User: The target is a class I SAM-dependent methyltransferase from Actinomycetes: MAESFGVDPQRYDRTRAAYPEAMIERIVAAGPGPDFLDVGCGTGIAARQFLAAGRTVLGVEPDPRMADHARGTGLDVEVATFEAWEPAGRTFDAVVSGTAWHWVDPVAGAAKAARVLRPGGVLAPFGHVYQLPPTVADALASAYRRVAPDSPMGFDGRSGTSILDAYQGLYARAADGIREAGGFDEPVLWRYDWERAYCRDELLDLIPTSGGLTSLPPDRLAEVLAALGAEVDQLGGSVTLPYATWGLTATRTDVPPRHTSD

The starting minibinder is: MSHQERVLYYLNVIRDYMFELKKILKEKGQDGLTHREFFEKLFAYLIMKLREKGYTQDEIDEMVQILRQFAFRMN

Structure prediction before any mutation:
Amino acid sequence: MAESFGVDPQRYDRTRAAYPEAMIERIVAAGPGPDFLDVGCGTGIAARQFLAAGRTVLGVEPDPRMADHARGTGLDVEVATFEAWEPAGRTFDAVVSGTAWHWVDPVAGAAKAARVLRPGGVLAPFGHVYQLPPTVADALASAYRRVAPDSPMGFDGRSGTSILDAYQGLYARAADGIREAGGFDEPVLWRYDWERAYCRDELLDLIPTSGGLTSLPPDRLAEVLAALGAEVDQLGGSVTLPYATWGLTATRTDVPPRHTSD
Amino acid sequence: MSHQERVLYYLNVIRDYMFELKKILKEKGQDGLTHREFFEKLFAYLIMKLREKGYTQDEIDEMVQILRQFAFRMN
């Protein structure tokens, strides 16, 4: 398991936002019982919210460093990809996945979820994203291109595409995968809009958790963070970031799925 | 097509090629790539496939920009 998709677990866990409580309540109400599987649980942000809602949660996480952190917070975690994870005859009332389902094959993943869900159980993939203020996004993009000029991940900070709306496609594709796999009612797609205020240091603590920054050498990362900090200072020392949390719920029927995951 | 509809369409195209590439890499025993290494291959693969399919340069540029924003954010 390469650290290719990993970030410092302590930084990730302290900086990445919790999910809206209304979303947690929706998912808890949708399922018939307390036994939850959290696919790609990371450091356990969503899993701990479900635990606080009285659920019993088993995490599945391919990155052993993330899994170790989650275990340290009291979560039961097995180190595996969802594809390779062995259910061992266990079944669940809910399969959830927070900001991780986009790595799962949408048809094969839905089929495997159907096999481990009890009838009436729920599959609920979700995730959230924030929008930087335009001048901050521009400063980030400019600094990144300066420190990593050969990287294909350089972007235009002033793109006309809203990242908040762009995540809709991930969950539309997940819904298509569920329809194709069979064994579920029609997926219900939903979105929660919210925001969070960040002081300068909070924002600079969060940004290195972005996938494009996780591999930068420390001196290059420091240059990017200095540029961002200067821009936040120009804005008065804090920013408010809008978030969109996208997701769906789909209920397992008595009808067997048309596809199986191996 | 509205801007939102076009973005959703392009995301579906990008995602399909992403999973196609993942399958190819797994078949070759090359599925242990770093985040940077994977997305470098995905950008090259996407551009190649879009040219083969006859997408215009404007369409390719828009899809590449969409992919850049996701690749930067994804973990």

Model: All structures and binding outcomes discussed here are computed, not measured.

User: The first variant changes R to H at position 68, in helix 3. The arginine lies against target G154 and F155 and hydrogen-bonds to the backbone of P152 and G154. Is that mutation a help, a hindrance, or neither for binding?

Model: A predicted hindrance, so the start remains the running best. The variant cannot be placed reliably on the target, which leaves the cause unclear.

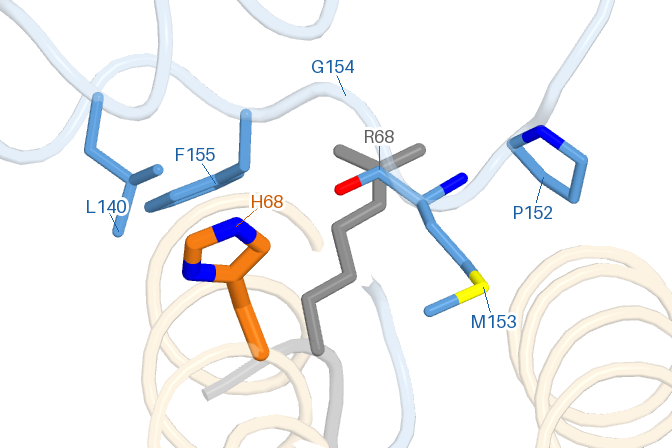
R to H at position 68 near target P152, G154 and F155, with the old side chain gray, the new one orange and target residues blue. The close-ups each come from a single predicted structure, whose polar contacts are dashed; the text counts only contacts that most of the models share.

User: Binder N75, the terminal residue, touches target Y12 and hydrogen-bonds with R16, W103 and T209. Does N to F at position 75 compromise binding?

Model: Yes, predicted binding suffers, and the asparagine stays. No dependable pose emerges, but a bulky ring may be a poor substitute for a small amide among these hydrogen-bonding partners.

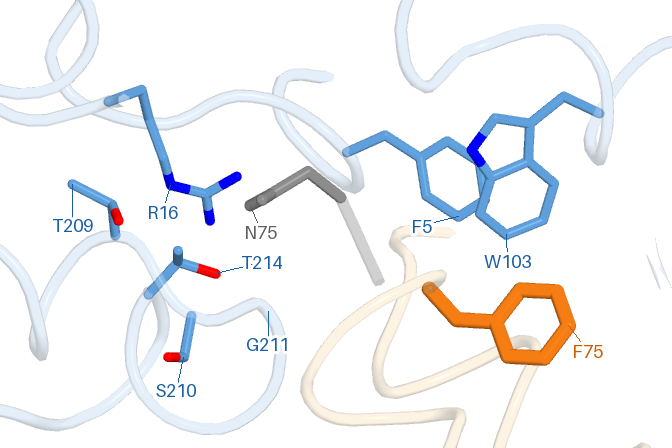
N to F at position 75, overlaid on the earlier pose near target R16, W103 and T209.

User: Binder Q65, in helix 3, only grazes target D156. How does Q to W at position 65 change affinity?

Model: The prediction is that it falls, so the mutation is dropped. The variant's placement is uncertain, and losing so faint a contact hardly explains the result.

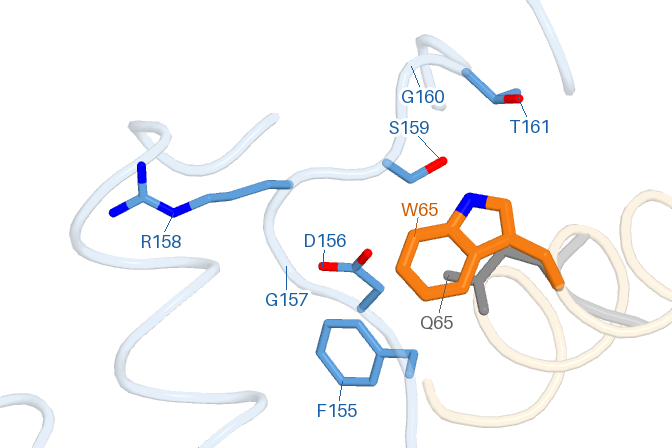
Q to W at position 65, overlaid on the earlier pose near target D156, S159 and T161.

User: Back to binder R68 and its bonds to the target backbone. What is your verdict on R to K at position 68?

Model: Neither help nor hindrance, as modelled, and arginine stays. Lysine only brushes target P152, M153 and G154, and binder M74 loses a backbone bond to target G211. The arginine's hydrogen bonds appear dispensable.

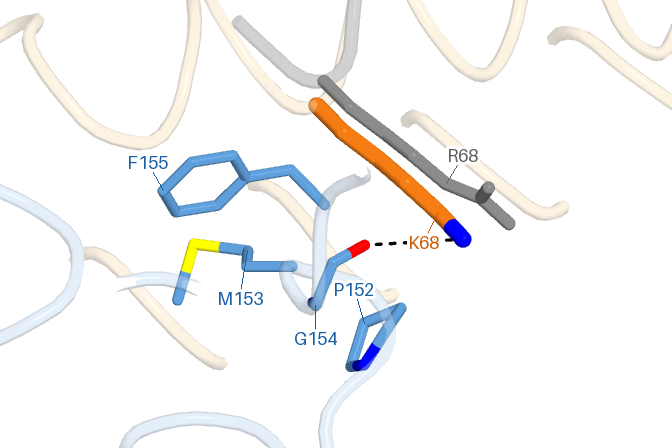
R to K at position 68, beside target P152 through F155.

User: Binder R73, late in helix 3, rests on target Y130 and bonds to its backbone. Does R to Y at position 73 compromise binding?

Model: No, it is a predicted improvement and becomes the running best. Tyrosine lies against target V129, Y130, F155 and I163, a largely hydrophobic patch that probably suits a ring better than a charge. Elsewhere, binder R68 gains a salt bridge with target D156, while binder H35 lets go of target G211.

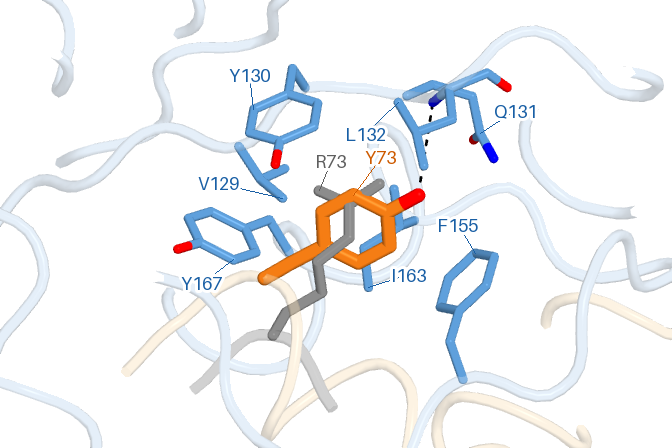
R to Y at position 73, among target V129, Y130, F155 and I163.

User: Binder R36, in helix 2, now touches target S215. How does R to D at position 36 change affinity?

Model: It is expected to raise it, and the mutation is carried forward. Aspartate hydrogen-bonds to the backbone of target G212 and S215 and to the side chains of T214 and S215. A short carboxylate readily accepts bonds from backbone amides and hydroxyls, which likely explains its fit to this loop.

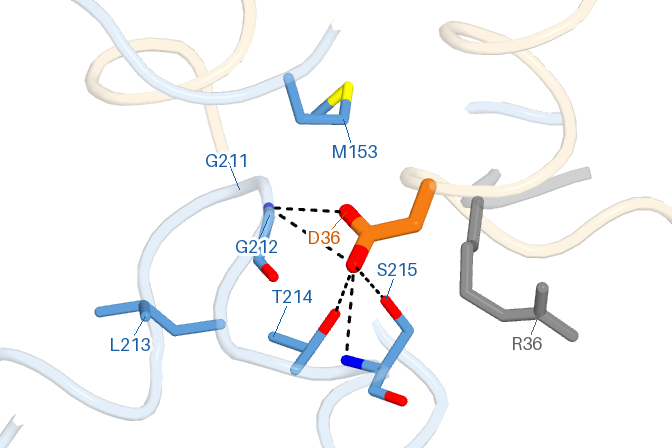
R to D at position 36, beside target G212, T214 and S215.

User: In this running best, binder R68 bonds to the backbone of target P152 and contacts G154 and F155. Does R to K at position 68 help or hinder here?

Model: Neither, really, in the prediction, so it is not kept. Lysine skims target P152 and G154, while binder Y73 gains a bond to target Q131 and binder H3 loses one to target T161. These small shifts may balance out.

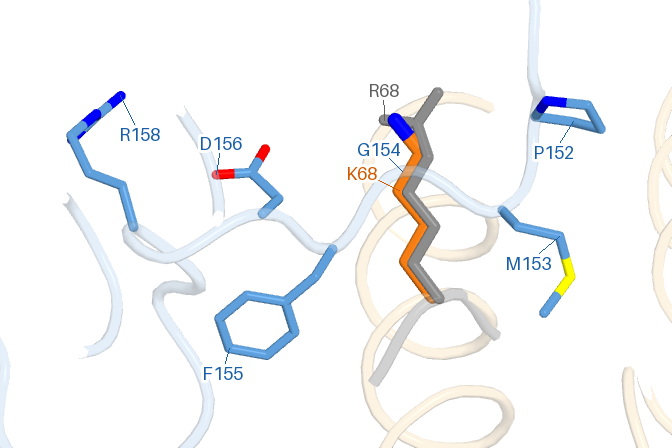
R to K at position 68, near target P152, G154 and D156.

User: Binder F38, in helix 2, leans on target W103. Does F to Y at position 38 compromise binding?

Model: No, its computed binding matches the running best, which keeps phenylalanine. Tyrosine meets the same tryptophan, so the added hydroxyl seems to matter little.

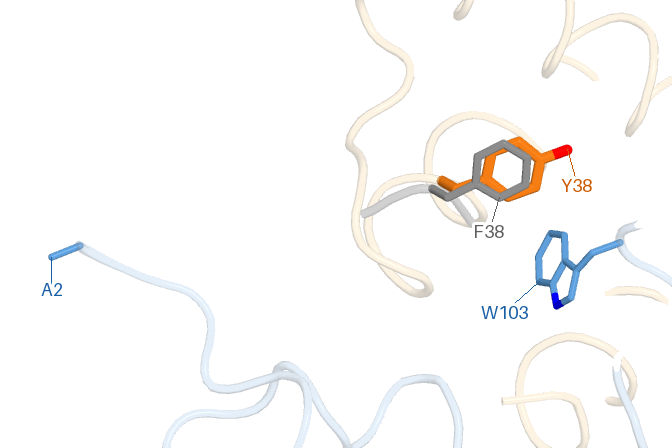
F to Y at position 38, near target A2 and W103.

User: The next variant combines F to S at position 38, F to Y at position 43 and Q to H at position 65. On the target, the first phenylalanine touches W103, the second P152 and M153, and the glutamine grazes D156. How does affinity change?

Model: Predicted affinity drops, and the set is discarded. Binder S38 has no stable contact and Y43 retains only target P152, although binder H65 bonds to target D156. Lost hydrophobic packing is a plausible cause, but no single mutation can be blamed.

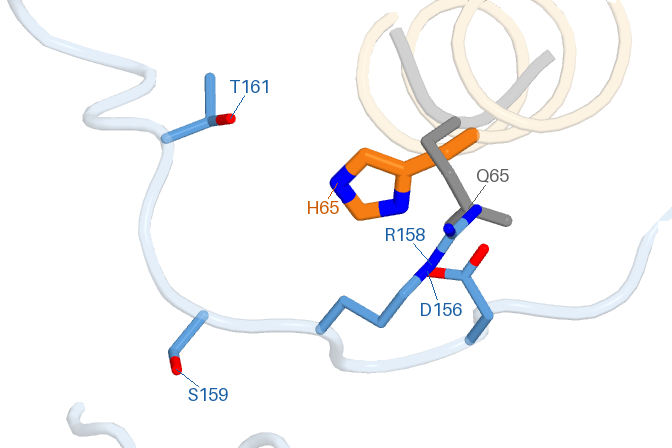
Q to H at position 65, near target D156 and R158.

User: Binder Y73 contacts target V129, Y130 and I163 and bonds to the backbone of L132. Your verdict on Y to T at position 73?

Model: No real predicted difference, so tyrosine stays. Threonine keeps the contact with target V129 and hydrogen-bonds to Y167. A ring is apparently optional, and what both residues offer over arginine may be an uncharged group against that valine.

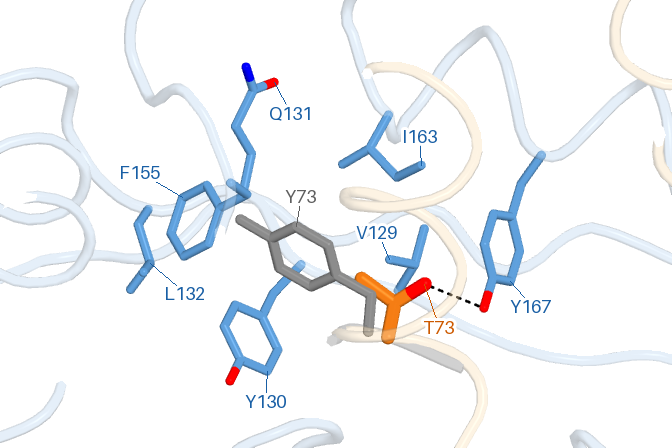
Y to T at position 73, among target V129, Y130 and Y167.

User: Binder R15, in helix 1, touches target P106 and R173, close to the latter's positive charge. Does R to M at position 15 compromise binding?

Model: No, predicted binding improves greatly, making this the running best. Methionine settles against target H102, L170 and R173, and binder L11, N12 and F70 gain contacts too. The likely reason is that it removes charge repulsion while supplying a flexible hydrophobic side chain.

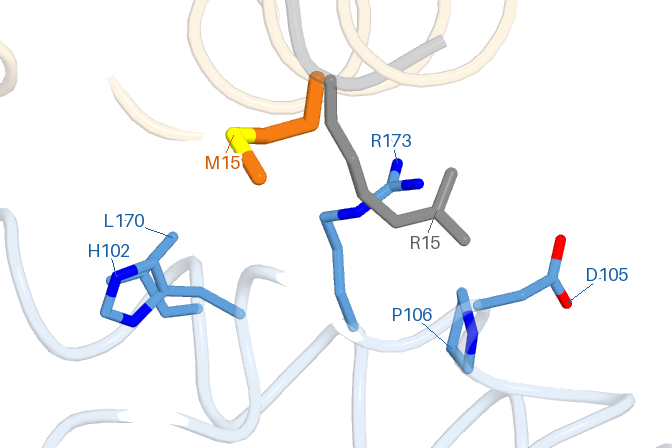
R to M at position 15, near target H102, L170 and R173.

User: Binder Q65 now bonds to the backbone of target D156. How does Q to R at position 65 change affinity?

Model: It is expected to leave it unchanged, and glutamine stays. Arginine rests against target D156 without forming a salt bridge, which may be why the opposite charge brings no benefit.

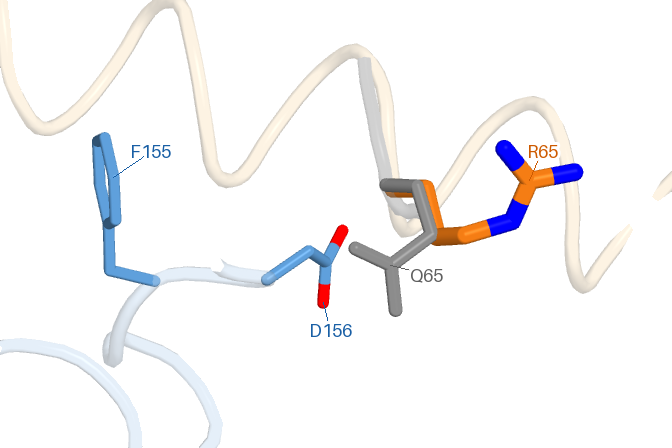
Q to R at position 65, beside target F155 and D156.

User: Consider D to P at position 16, K to R at position 22 and L to F at position 33. In helix 1, binder D16 forms a salt bridge with target R173, while binder K22 forms one with target E3 and bonds to the W103 backbone. Binder L33, in a loop, brushes target M1 and A2. Help, hindrance, or neither?

Model: A hindrance, by prediction, so none is kept. Both salt bridges vanish, although binder R22 still holds target W103, and binder F33 only skims target S4. Proline may also distort the helix, but the individual effects cannot be separated.

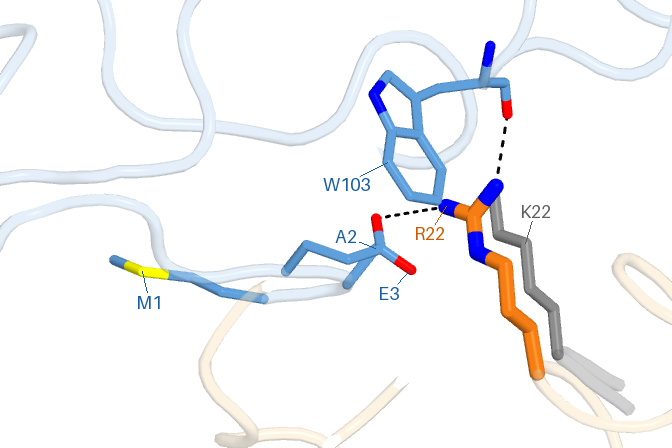
K to R at position 22, near target E3 and W103.

User: Another variant has L to N at position 8, L to V at position 11 and Q to L at position 69. Binder L8 touches target Q168, binder L11 meets target G169 and L170, and binder Q69 grazes target F155, S159, T161 and I163. Does this compromise binding?

Model: No, it is a modelled improvement, and all three enter the running best. On the target, the valine contacts A166, G169 and L170, the new leucine sits against I163, and the asparagine makes only glancing contact. Binder H3 and Q4 also gain bonds to target D165. A closer fit along this target helix may be responsible, though the credit belongs to the set.

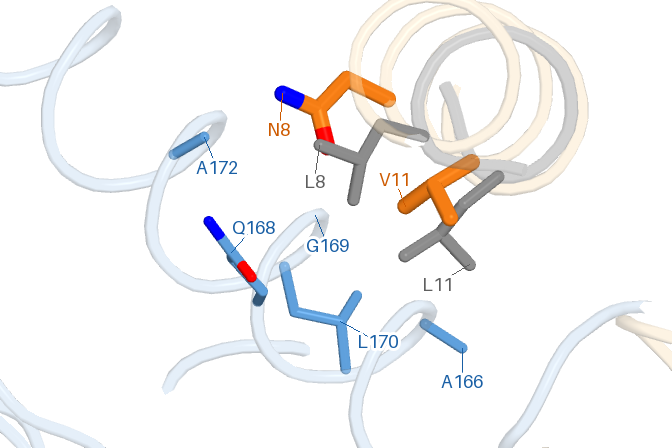
L to V at position 11 and L to N at position 8, along target A166, Q168, G169 and L170.

User: Take R to E at position 68, F to K at position 70 and F to I at position 72. Binder R68 bonds to target P152, G154 and D156. Binder F70 lies on target A166, Y167 and L170, and binder F72 on target L140, F155 and S210. How does affinity change?

Model: It is predicted to fall, so the running best stands. The glutamate finds backbone bonds at target G154 through D156, but the lysine scarcely reaches target H102 and L170. The isoleucine contacts target M153 and F155, losing L140 and S210. Giving up aromatic packing probably costs something, though no mutation is tested alone.

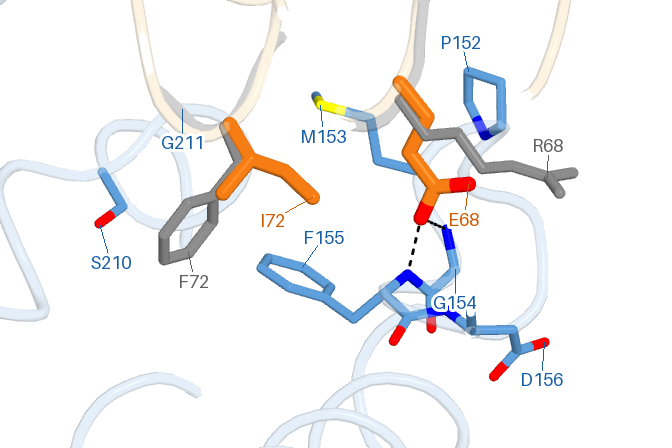
F to I at position 72 and R to E at position 68, near target M153, F155, D156 and S210.

User: What is your verdict on R to L at position 68, given that arginine's backbone bonds and its salt bridge with target D156?

Model: Neither help nor hindrance is predicted, and arginine remains. Leucine lies against target M153 and G154, and this packing may offset the lost polar bonds. Positive charge seems unnecessary here, so its loss is unlikely to explain the histidine result.

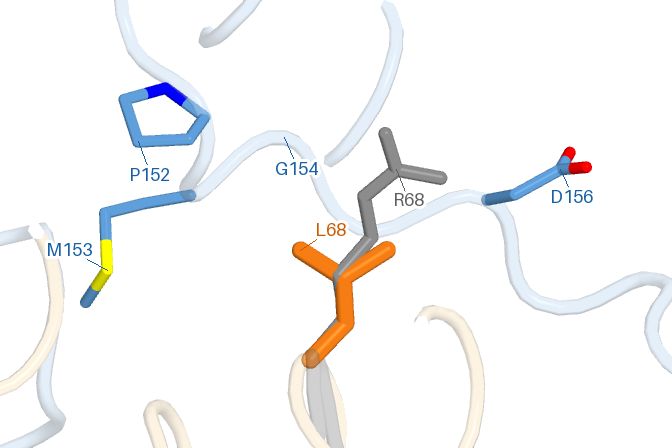
R to L at position 68, beside target M153, G154 and D156.

User: Binder L69, in helix 3, touches target I163. Does L to W at position 69 compromise binding?

Model: No, it matches the running best in the prediction, and leucine stays. Tryptophan keeps target I163, reaches F155 and bonds to the T161 backbone. There seems to be room for it, but the extra contacts bring no evident gain.

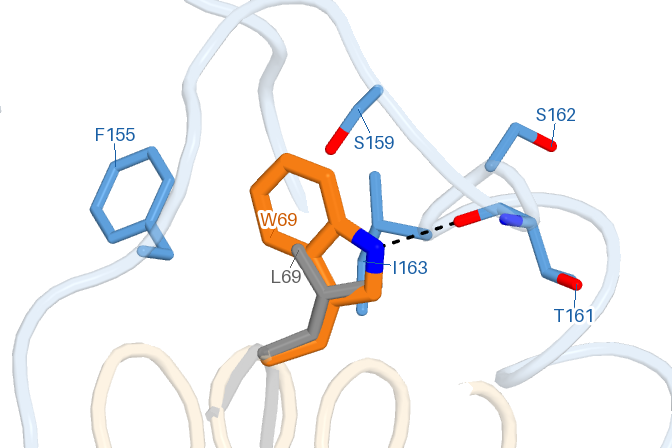
L to W at position 69, near target F155, T161 and I163.

User: Which design is best overall, and what does this target want from a binder?

Model: The best carries N8, V11, M15, D36, L69 and Y73, and is predicted to bind far better than the start, with a confidently modelled interface: MSHQERVNYYVNVIMDYMFELKKILKEKGQDGLTHDEFFEKLFAYLIMKLREKGYTQDEIDEMVQILRLFAFYMN

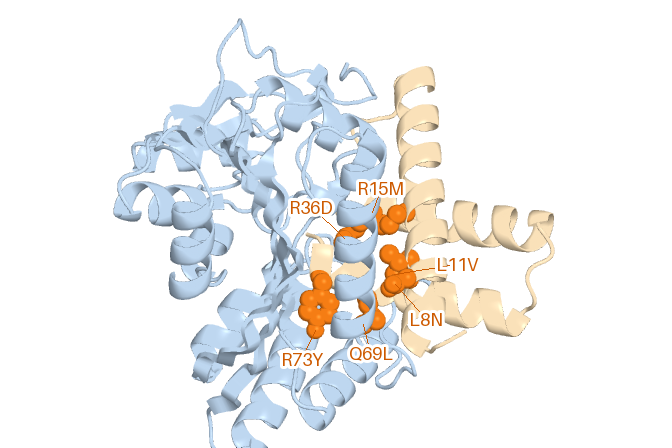
The final complex, with the target pale blue, the binder pale orange and side chains that differ from the start as orange spheres.

The predictions most strongly favor methionine over arginine at binder position 15, suggesting a need for a hydrophobic side chain beside target L170 and R173. They also favor aspartate at 36 to accept hydrogen bonds from the target's G212 to S215 loop, and uncharged tyrosine or threonine at 73 against target V129. Binder N8, V11 and L69 are favored as a group.

The predictions also support keeping the binder's polar N75 and, on evidence from combined mutations only, aromatic rings at 38, 70 and 72 and the charged D16 and K22. Position 68 tolerates arginine, lysine or leucine, and 69 takes leucine or tryptophan. They disfavor histidine at 68, tryptophan at 65, phenylalanine at 75 and a positive charge facing target R173.